Mutating a minibinder against the Dyadobacter hemin receptor

The target is the hemin receptor from Dyadobacter: MTDSKILIIKNSWFHIINNTENAGEYFYQVLFQLDPSLKPMFKTNTEEQSKKLVMMLSYVISKLNVLDQIMPQIEGLAQRHTKYGVSPDHYQIVGQALIQMLEYKLEKHWNEEIKAAWLEVYTILSGAMIQSTSEVYNV

The starting binder is: KKALADFFEPDVAKYLELAKVYSREWRSLYKELKELVRKMKSGDFTEEDEEDYKELFKEYRKFDKKFEKKIDKVLKKLMKLWEEEDDDD

Backbone model:
């Protein structure tokens, strides 16, 4: 990822953090609208899941300059998701919900440059998660 | 189990407060860096602009590392609790 894209992502996230109201709730609303079969995979209530989402995104964003350092944690998360029945197709749906949540929270500040930067980081992360589960199943 | 809920609520509030403080200081630096990046992409980038970019990017990294240090313990604790939650029956 380029320094320019990292700046864009961090600035947009800091803008959202100033008003996190409904961000996680909107994400899960969109997610379950896109694929209702995902709802049983979440054992805690939406409010708690929203807090987990915000903190997970915050962690990833804080490490964007050293993304390679958190890849083992991301791969471990992917392997635990396989335990719950998460498949590669589910990561596509998650990406769509993420982008829609960002568009909702950024309103008039949302643009194609911000969208492209977030899609790049999500593609890197979801690709690593998918690949780590494929290696487990090849054994 | 309710111990996990107790850990989440105070840590989330602490993180959000720190993020608000750092976002206010960040705003001016971001605007200046973004303009210099635009000049770099358009080919309208002088030696003075390059020096300004290096100094501002250094200042950005200082803020970014301060923020990362302050939230790192909170976020690592959250990641560890997620791992433990997944391992419980």
């Amino acid at each position: 990822m380029t320094d320019s894209k990292i700046l864009i992502i961090k600035n947009s996230w800091f803008h959202i953090i100033n008003n996190t109201e409904n961000a996680g709730e909107y994400f899960y609303q969109v997610l379950f609208q896109l694929d209702p079969s995902l709802k049983p995979m979440f054992k805690t209530n939406t409010e708690e899941q929203s807090k987990k989402l915000v903190m997970m995104l915050s962690y990833v964003i804080s490490k964007l300059n050293v993304l390679d350092q958190i890849m083992p944690q991301i791969e471990g998360l992917a392997q635990r998701h396989t335990k719950y029945g998460v498949s590669p197709d589910h990561y596509q749906i998650v990406g769509q919900a993420l982008i829609q949540m960002l568009e909702y929270k950024l309103e008039k500040h949302w643009n194609e440059e911000i969208k492209a930067a977030w899609l790049e980081v999500y593609t890197i992360l979801s690709g690593a998660m998918i690949q780590s589960t494929s290696e487990v199943y090849n054994v | 189990k309710k111990a996990l809920a107790d850990f989440f609520e105070p840590d989330v509030a602490k993180y959000l407060e720190l993020a608000k403080v750092y976002s206010r200081e960040w705003r001016s630096l971001y605007k200046e860096l973004k303009e210099l990046v635009r000049k770099m992409k358009s080919g309208d980038f002088t030696e003075e602009d390059e020096e300004d970019y290096k100094e501002l990017f250094k200042e950005y990294r200082k803020f970014d590392k301060k923020f990362e240090k302050k939230i790192d313990k909170v976020l690592k604790k959250l990641m560890k609790l997620w791992e433990e939650e997944d391992d419980d029956d």

All structures and outcomes here are computed predictions, not laboratory measurements.

1. The first mutant combines E9R and M79Q. Binder E9 forms a salt bridge with target K51, and M79 rests against target M56 and Y59. The mutant ranks lower, so the starting binder remains the working design. No reliable binding mode emerges; charge repulsion or the loss of a nonpolar contact could be responsible.

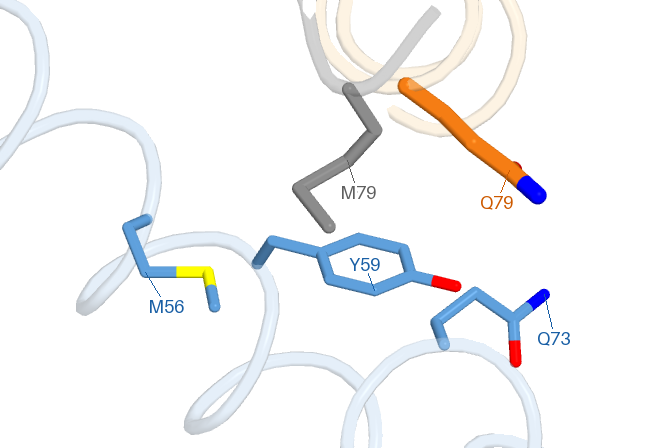
M79Q beside target M56, Y59 and Q73, with the old side chain gray, the new one orange and target residues blue. Only one of the repeated predictions is pictured each time, with dashes for its possible hydrogen bonds; the description keeps to bonds found in a majority of the models.

2. W26F and I71L alter a tryptophan that touches target L7 and F14 and hydrogen-bonds to N11, and an isoleucine that grazes target S62. Predicted affinity is essentially unchanged, and neither mutation is kept. F26 lies against target L7 and N11, suggesting that a smaller ring can serve without the hydrogen bond.

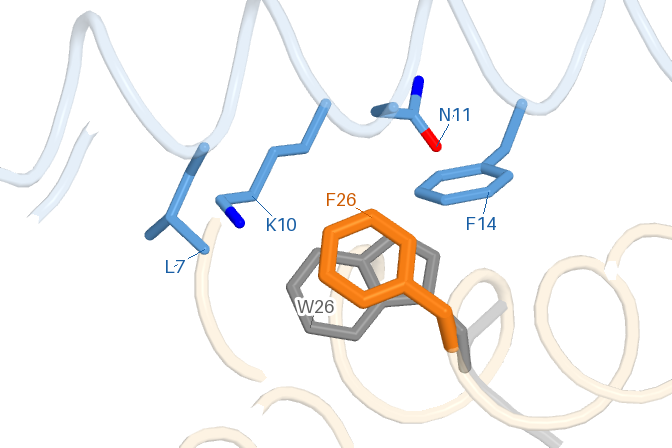
W26F beside target L7, K10, N11 and F14.

3. Y15E and L78W replace two residues in contact with target M55. Y15 also touches target S58 and hydrogen-bonds to it and to W13. Predicted affinity falls sharply, and the binder can no longer be placed with confidence. A charge beside nonpolar methionine may be costly, as may the bulk of tryptophan.

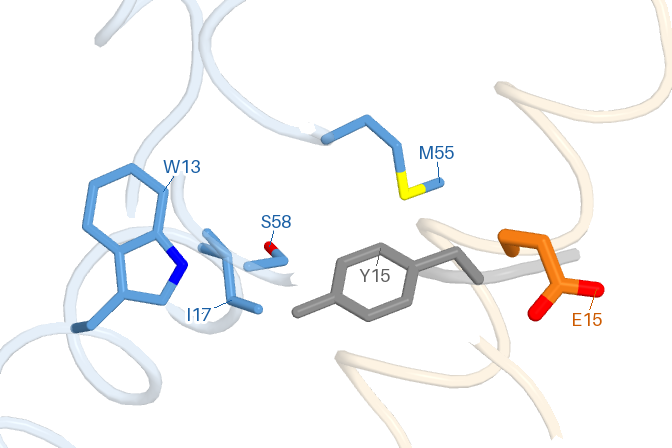
Y15E beside target W13, I17, M55 and S58.

4. Y30F and E83A change residues that meet target L7 and N11, and target R80, respectively. The mutant ranks about level with the working design, which stays. F30 still touches target N11, while A83 scarcely reaches target R80, so neither the hydroxyl nor the glutamate seems essential.

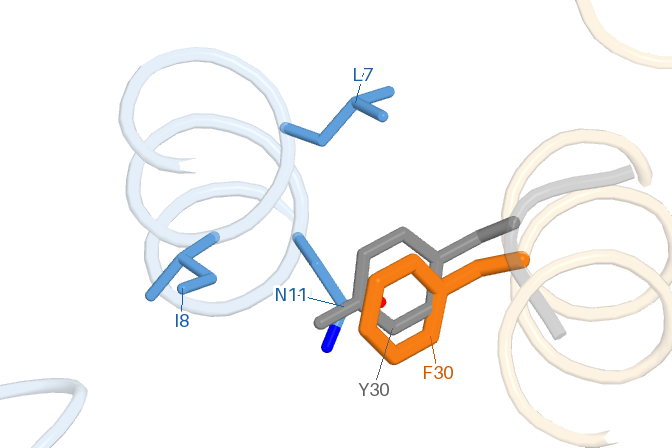
Y30F beside target L7, I8 and N11.

5. Y15S shortens the residue lying against target M55 and S58, while K34N alters one that brushes target E113. The result is a poorer predicted binder with no dependable placement. Serine retains a hydroxyl but probably cannot span the space that the ring fills.

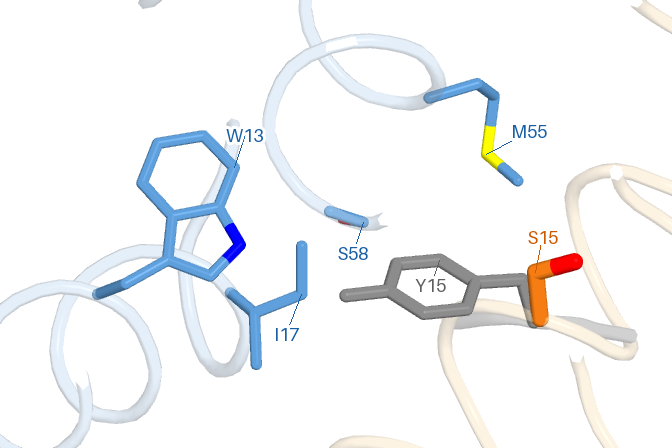
Y15S beside target W13, I17, M55 and S58.

6. Next come S23T and E68K. S23 touches target F14 and hydrogen-bonds to N18, and E68 forms a salt bridge with target K63. The pair is predicted to destabilize the complex severely, leaving its geometry uncertain. Facing lysines may repel, and branched threonine may crowd a tight site.

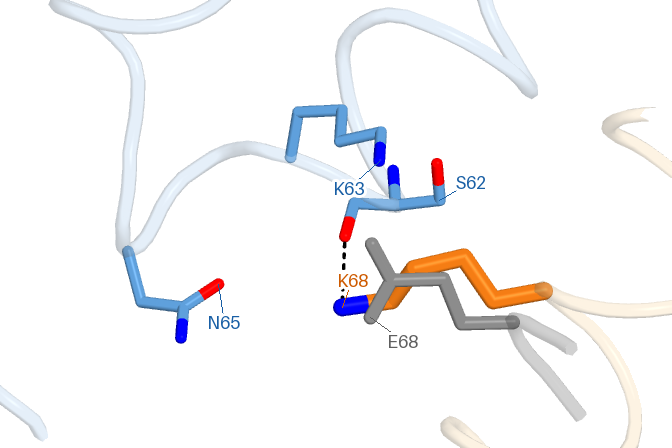
E68K beside target S62, K63 and N65.

7. A19L and L75Y enlarge an alanine touching target I17 and a leucine touching target M55 and Y59. Predicted affinity rises greatly, and this mutant becomes the working design. The binder shifts: L19 meets target S58, Y75 covers target M55, M56 and Y59, and Y15 hydrogen-bonds to the target backbone at M55 and Y59. Fuller packing plausibly outweighs the lost salt bridge between E9 and target K51, though neither mutation can be credited alone.

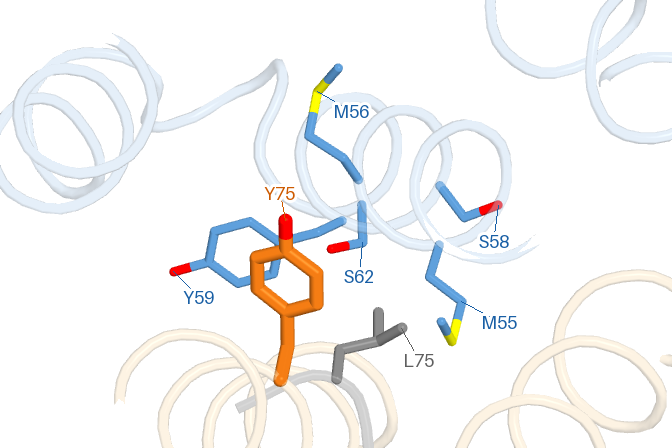
L75Y beside target M55, M56, S58, Y59 and S62.

8. L16F is paired with W26F. L16 now touches target M55, and W26 touches target K10, N11 and F14. The mutant is a better predicted binder, and both mutations are carried forward. F16 reaches target V54 as well as M55, while F26 meets target L7, K10 and N11. Since W26F was part of a neutral pair in mutant 2, broader nonpolar contact at position 16 is the likelier cause.

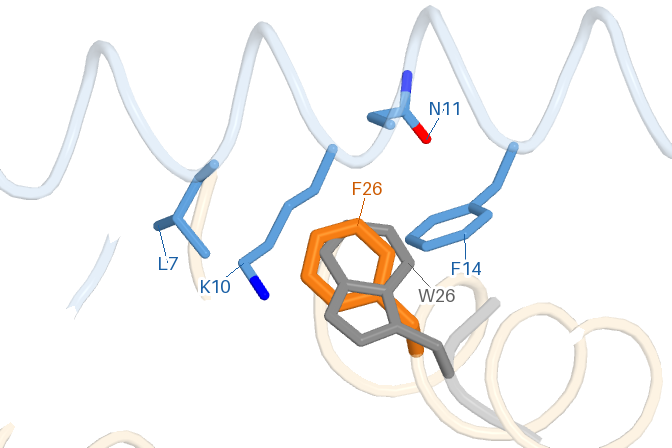
W26F beside target L7, K10, N11 and F14.

9. F16I replaces the ring on target V54 and M55, and D64E lengthens the acid bonded to target K10 and N65. The pair is predicted to weaken binding. E64 preserves both the salt bridge and the hydrogen bond, whereas I16 makes no consistent contact, which points tentatively to the missing ring.

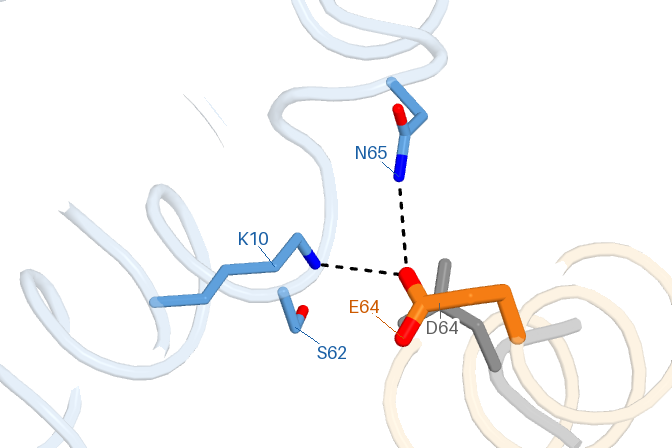
D64E beside target K10, S62 and N65.

10. F26L and Y30E replace two rings that share target L7 and N11, with F26 also touching target K10. Predicted affinity falls. L26 retains only target K10, and E30 hydrogen-bonds to target N11. Neither covers target L7, and the new polar bond probably fails to repay that loss.

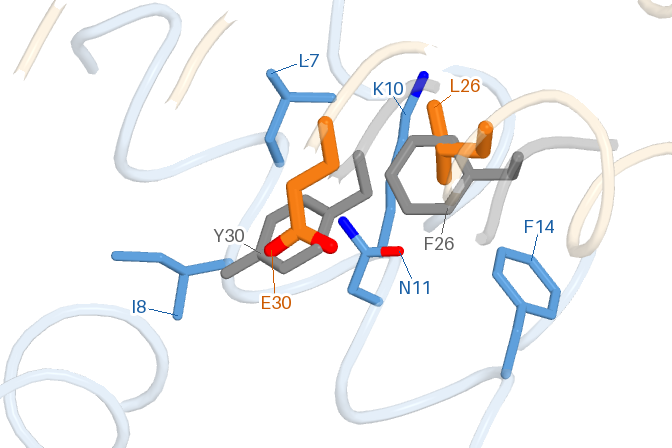
F26L and Y30E beside target L7, I8, K10, N11 and F14.

11. S23G removes the side chain contacting target F14 and N18, and R27M replaces an arginine with no regular target partner. The mutant ranks higher and becomes the working design. G23 makes little contact, but M27 settles against target F14, H15 and N18. Flexible, nonpolar methionine seems suited to these rings, and glycine may give it room.

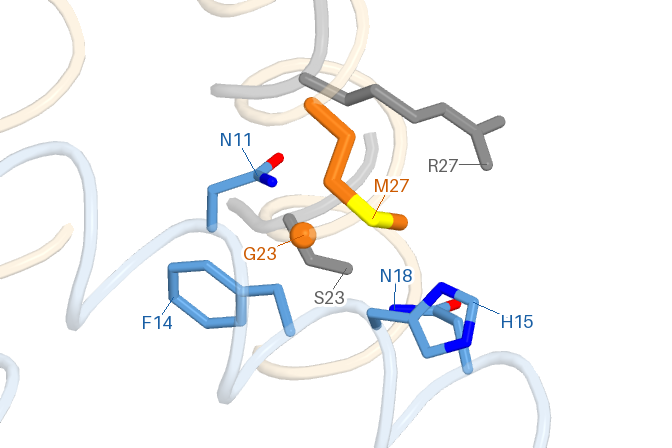
R27M and S23G beside target N11, F14, H15 and N18.

12. Y30F alters the ring on target L7 and N11, while D88L changes a residue without lasting target contact. Predicted binding holds steady, and the working design is retained. F30 keeps both partners and L88 finds none, again suggesting that the hydroxyl at position 30 is dispensable.

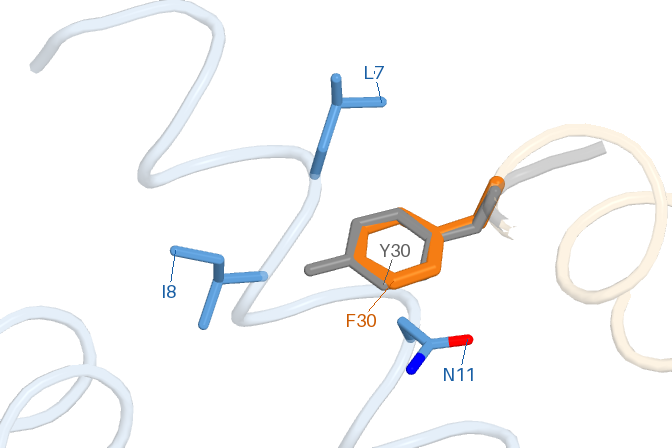
Y30F beside target L7, I8 and N11.

13. F16L and I71P replace the ring spanning target K51, V54 and M55 and a residue just reaching target S62. This is a far poorer predicted binder. L16 holds only target M55, and although P71 meets target Y59, Y15 loses its bonds to the target backbone. Proline lacks the amide hydrogen that a helix needs and may distort the binder's second helix, compounding the lost packing.

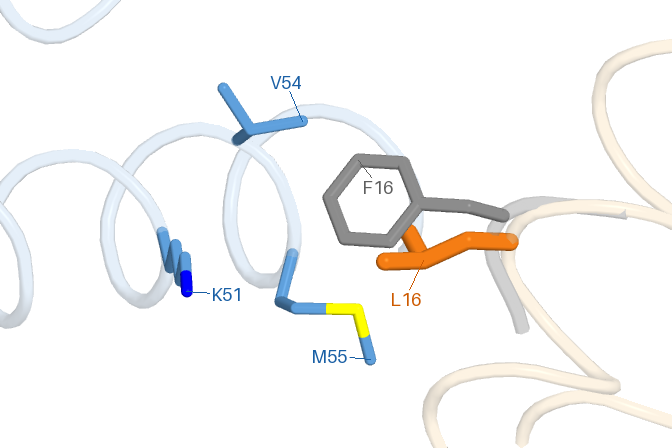
F16L beside target K51, V54 and M55.

14. M27R and Y75V change the residues covering target F14, H15 and N18, and target M55, M56 and Y59, respectively. They are predicted to destabilize the complex. R27 only skims the surface, and V75 keeps just target Y59. Thinner packing at both patches is the likely reason.

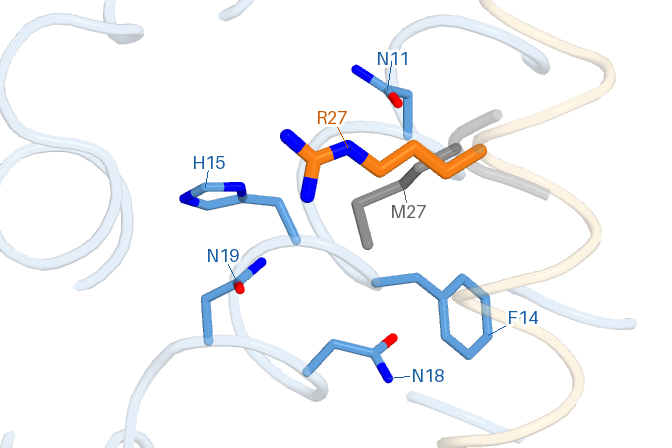
M27R beside target N11, F14, H15, N18 and N19.

15. K20E and E68K reverse two charges. K20 lightly touches target I17 and N18, while E68 pairs with target K63. The mutant ranks lower. K68 gains a hydrogen bond to target N65 but forfeits the salt bridge. Together with mutant 6, this suggests that position 68 favors an acid, although E68K is not isolated in either.

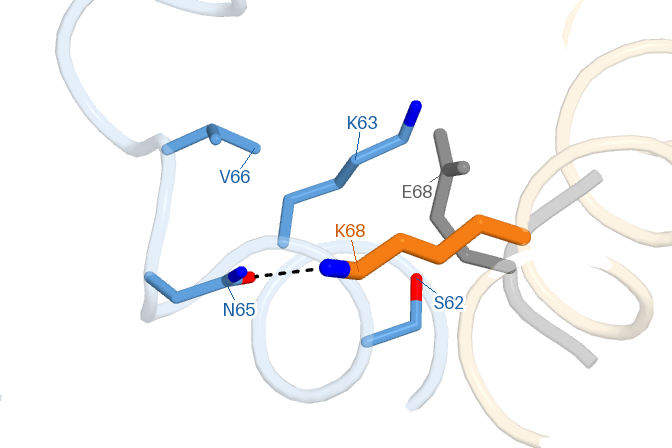
E68K beside target S62, K63, N65 and V66.

16. F16Y and F26L alter the rings on target K51, V54 and M55, and on target L7, K10, N11 and F14. The ranking hardly moves, and neither is adopted. Y16 keeps only target M55, and L26 only target K10. The contacts do not readily explain this tolerance, though binder L19 and Y22 gain partners. The result hints that Y30E was the costlier change in mutant 10.

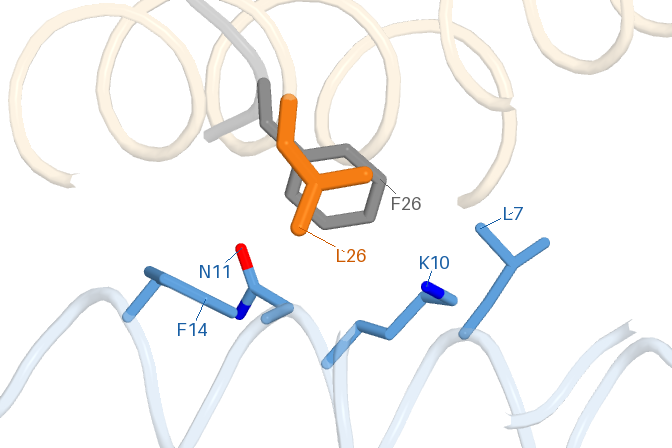
F26L beside target L7, K10, N11 and F14.

17. R61V and K76W replace basic residues that brush target D3 and N65, and target Y59 and Q73, respectively. Predicted affinity drops. V61 has no stable contact, and W76 only grazes target Q73. Such marginal contacts explain little, although binder Y60 also loses its hydrogen bond to target N65.

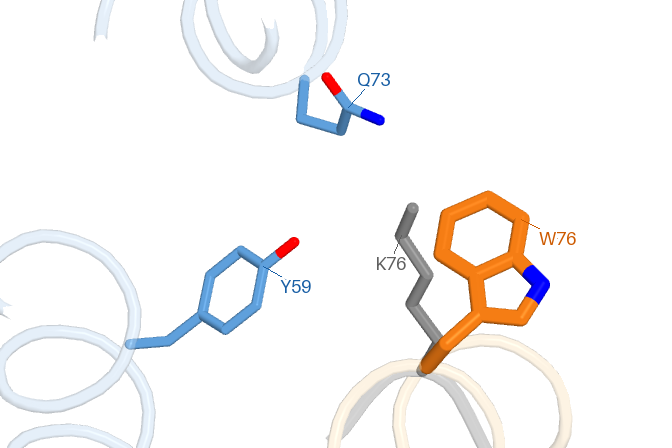
K76W beside target Y59 and Q73.

18. I71T and K76P change residues in glancing contact with target S62, and with target Y59 and Q73. The pair is predicted to weaken binding. Both new residues remain peripheral, but binder D72 loses its packing against target Y59 and K63, perhaps because proline disturbs the helix.

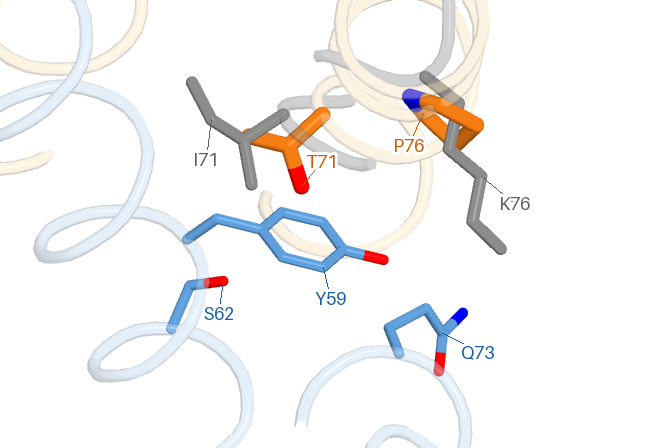
I71T and K76P beside target Y59, S62 and Q73.

19. Y15N accompanies Y30F. Y15 touches target M55 and S58 and bonds to the backbone of M55 and Y59, while Y30 meets target L7 and N11. The mutant ranks far lower. The binder shifts, and N15 retains only its contact with target M55. Because F30 keeps its partners and was tolerated in mutants 4 and 12, losing Y15 is the probable cause.

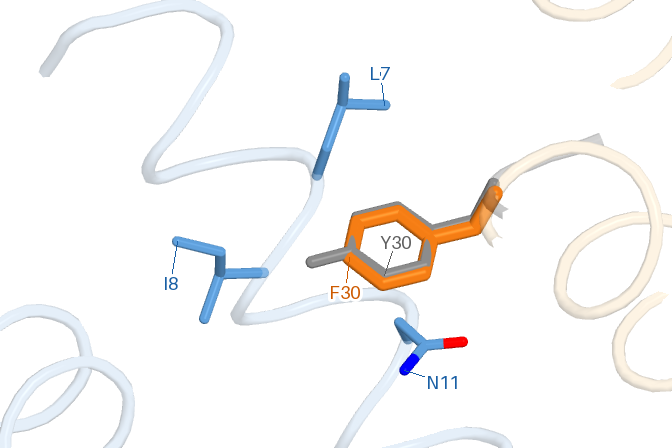
Y30F beside target L7, I8 and N11.

The best design is mutant 11, which carries L16F, A19L, S23G, W26F, R27M and L75Y. It has a confidently modelled interface and is a far better predicted binder than the start: KKALADFFEPDVAKYFELLKVYGREFMSLYKELKELVRKMKSGDFTEEDEEDYKELFKEYRKFDKKFEKKIDKVYKKLMKLWEEEDDDD

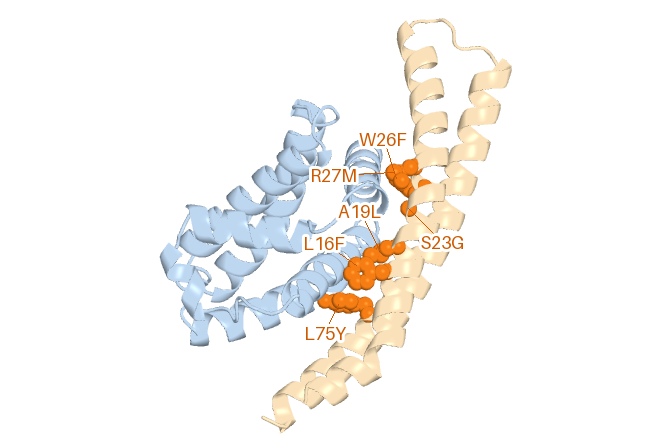
The final complex, with the target pale blue, the binder pale orange and side chains that differ from the start as orange spheres.

The predictions favor a binder that covers two largely nonpolar target patches. Around target M55 and Y59, they favor tyrosine at binder position 15, reaching the target backbone, an aromatic ring at 16, and leucine at 19 together with tyrosine at 75. Around target L7 and F14, they favor methionine at 27 paired with glycine at 23, a ring at 30 with or without its hydroxyl, and a hydrophobic residue at 26, where size matters less. Acids at binder positions 64, 68 and 72 complement target K10 and K63.

Since the mutations come in pairs, individual preferences remain inferences. With that caution, the predictions disfavor short polar or charged residues at 15, acid at 30, lysine at 68, smaller side chains at 16 and 75, and proline within the second helix.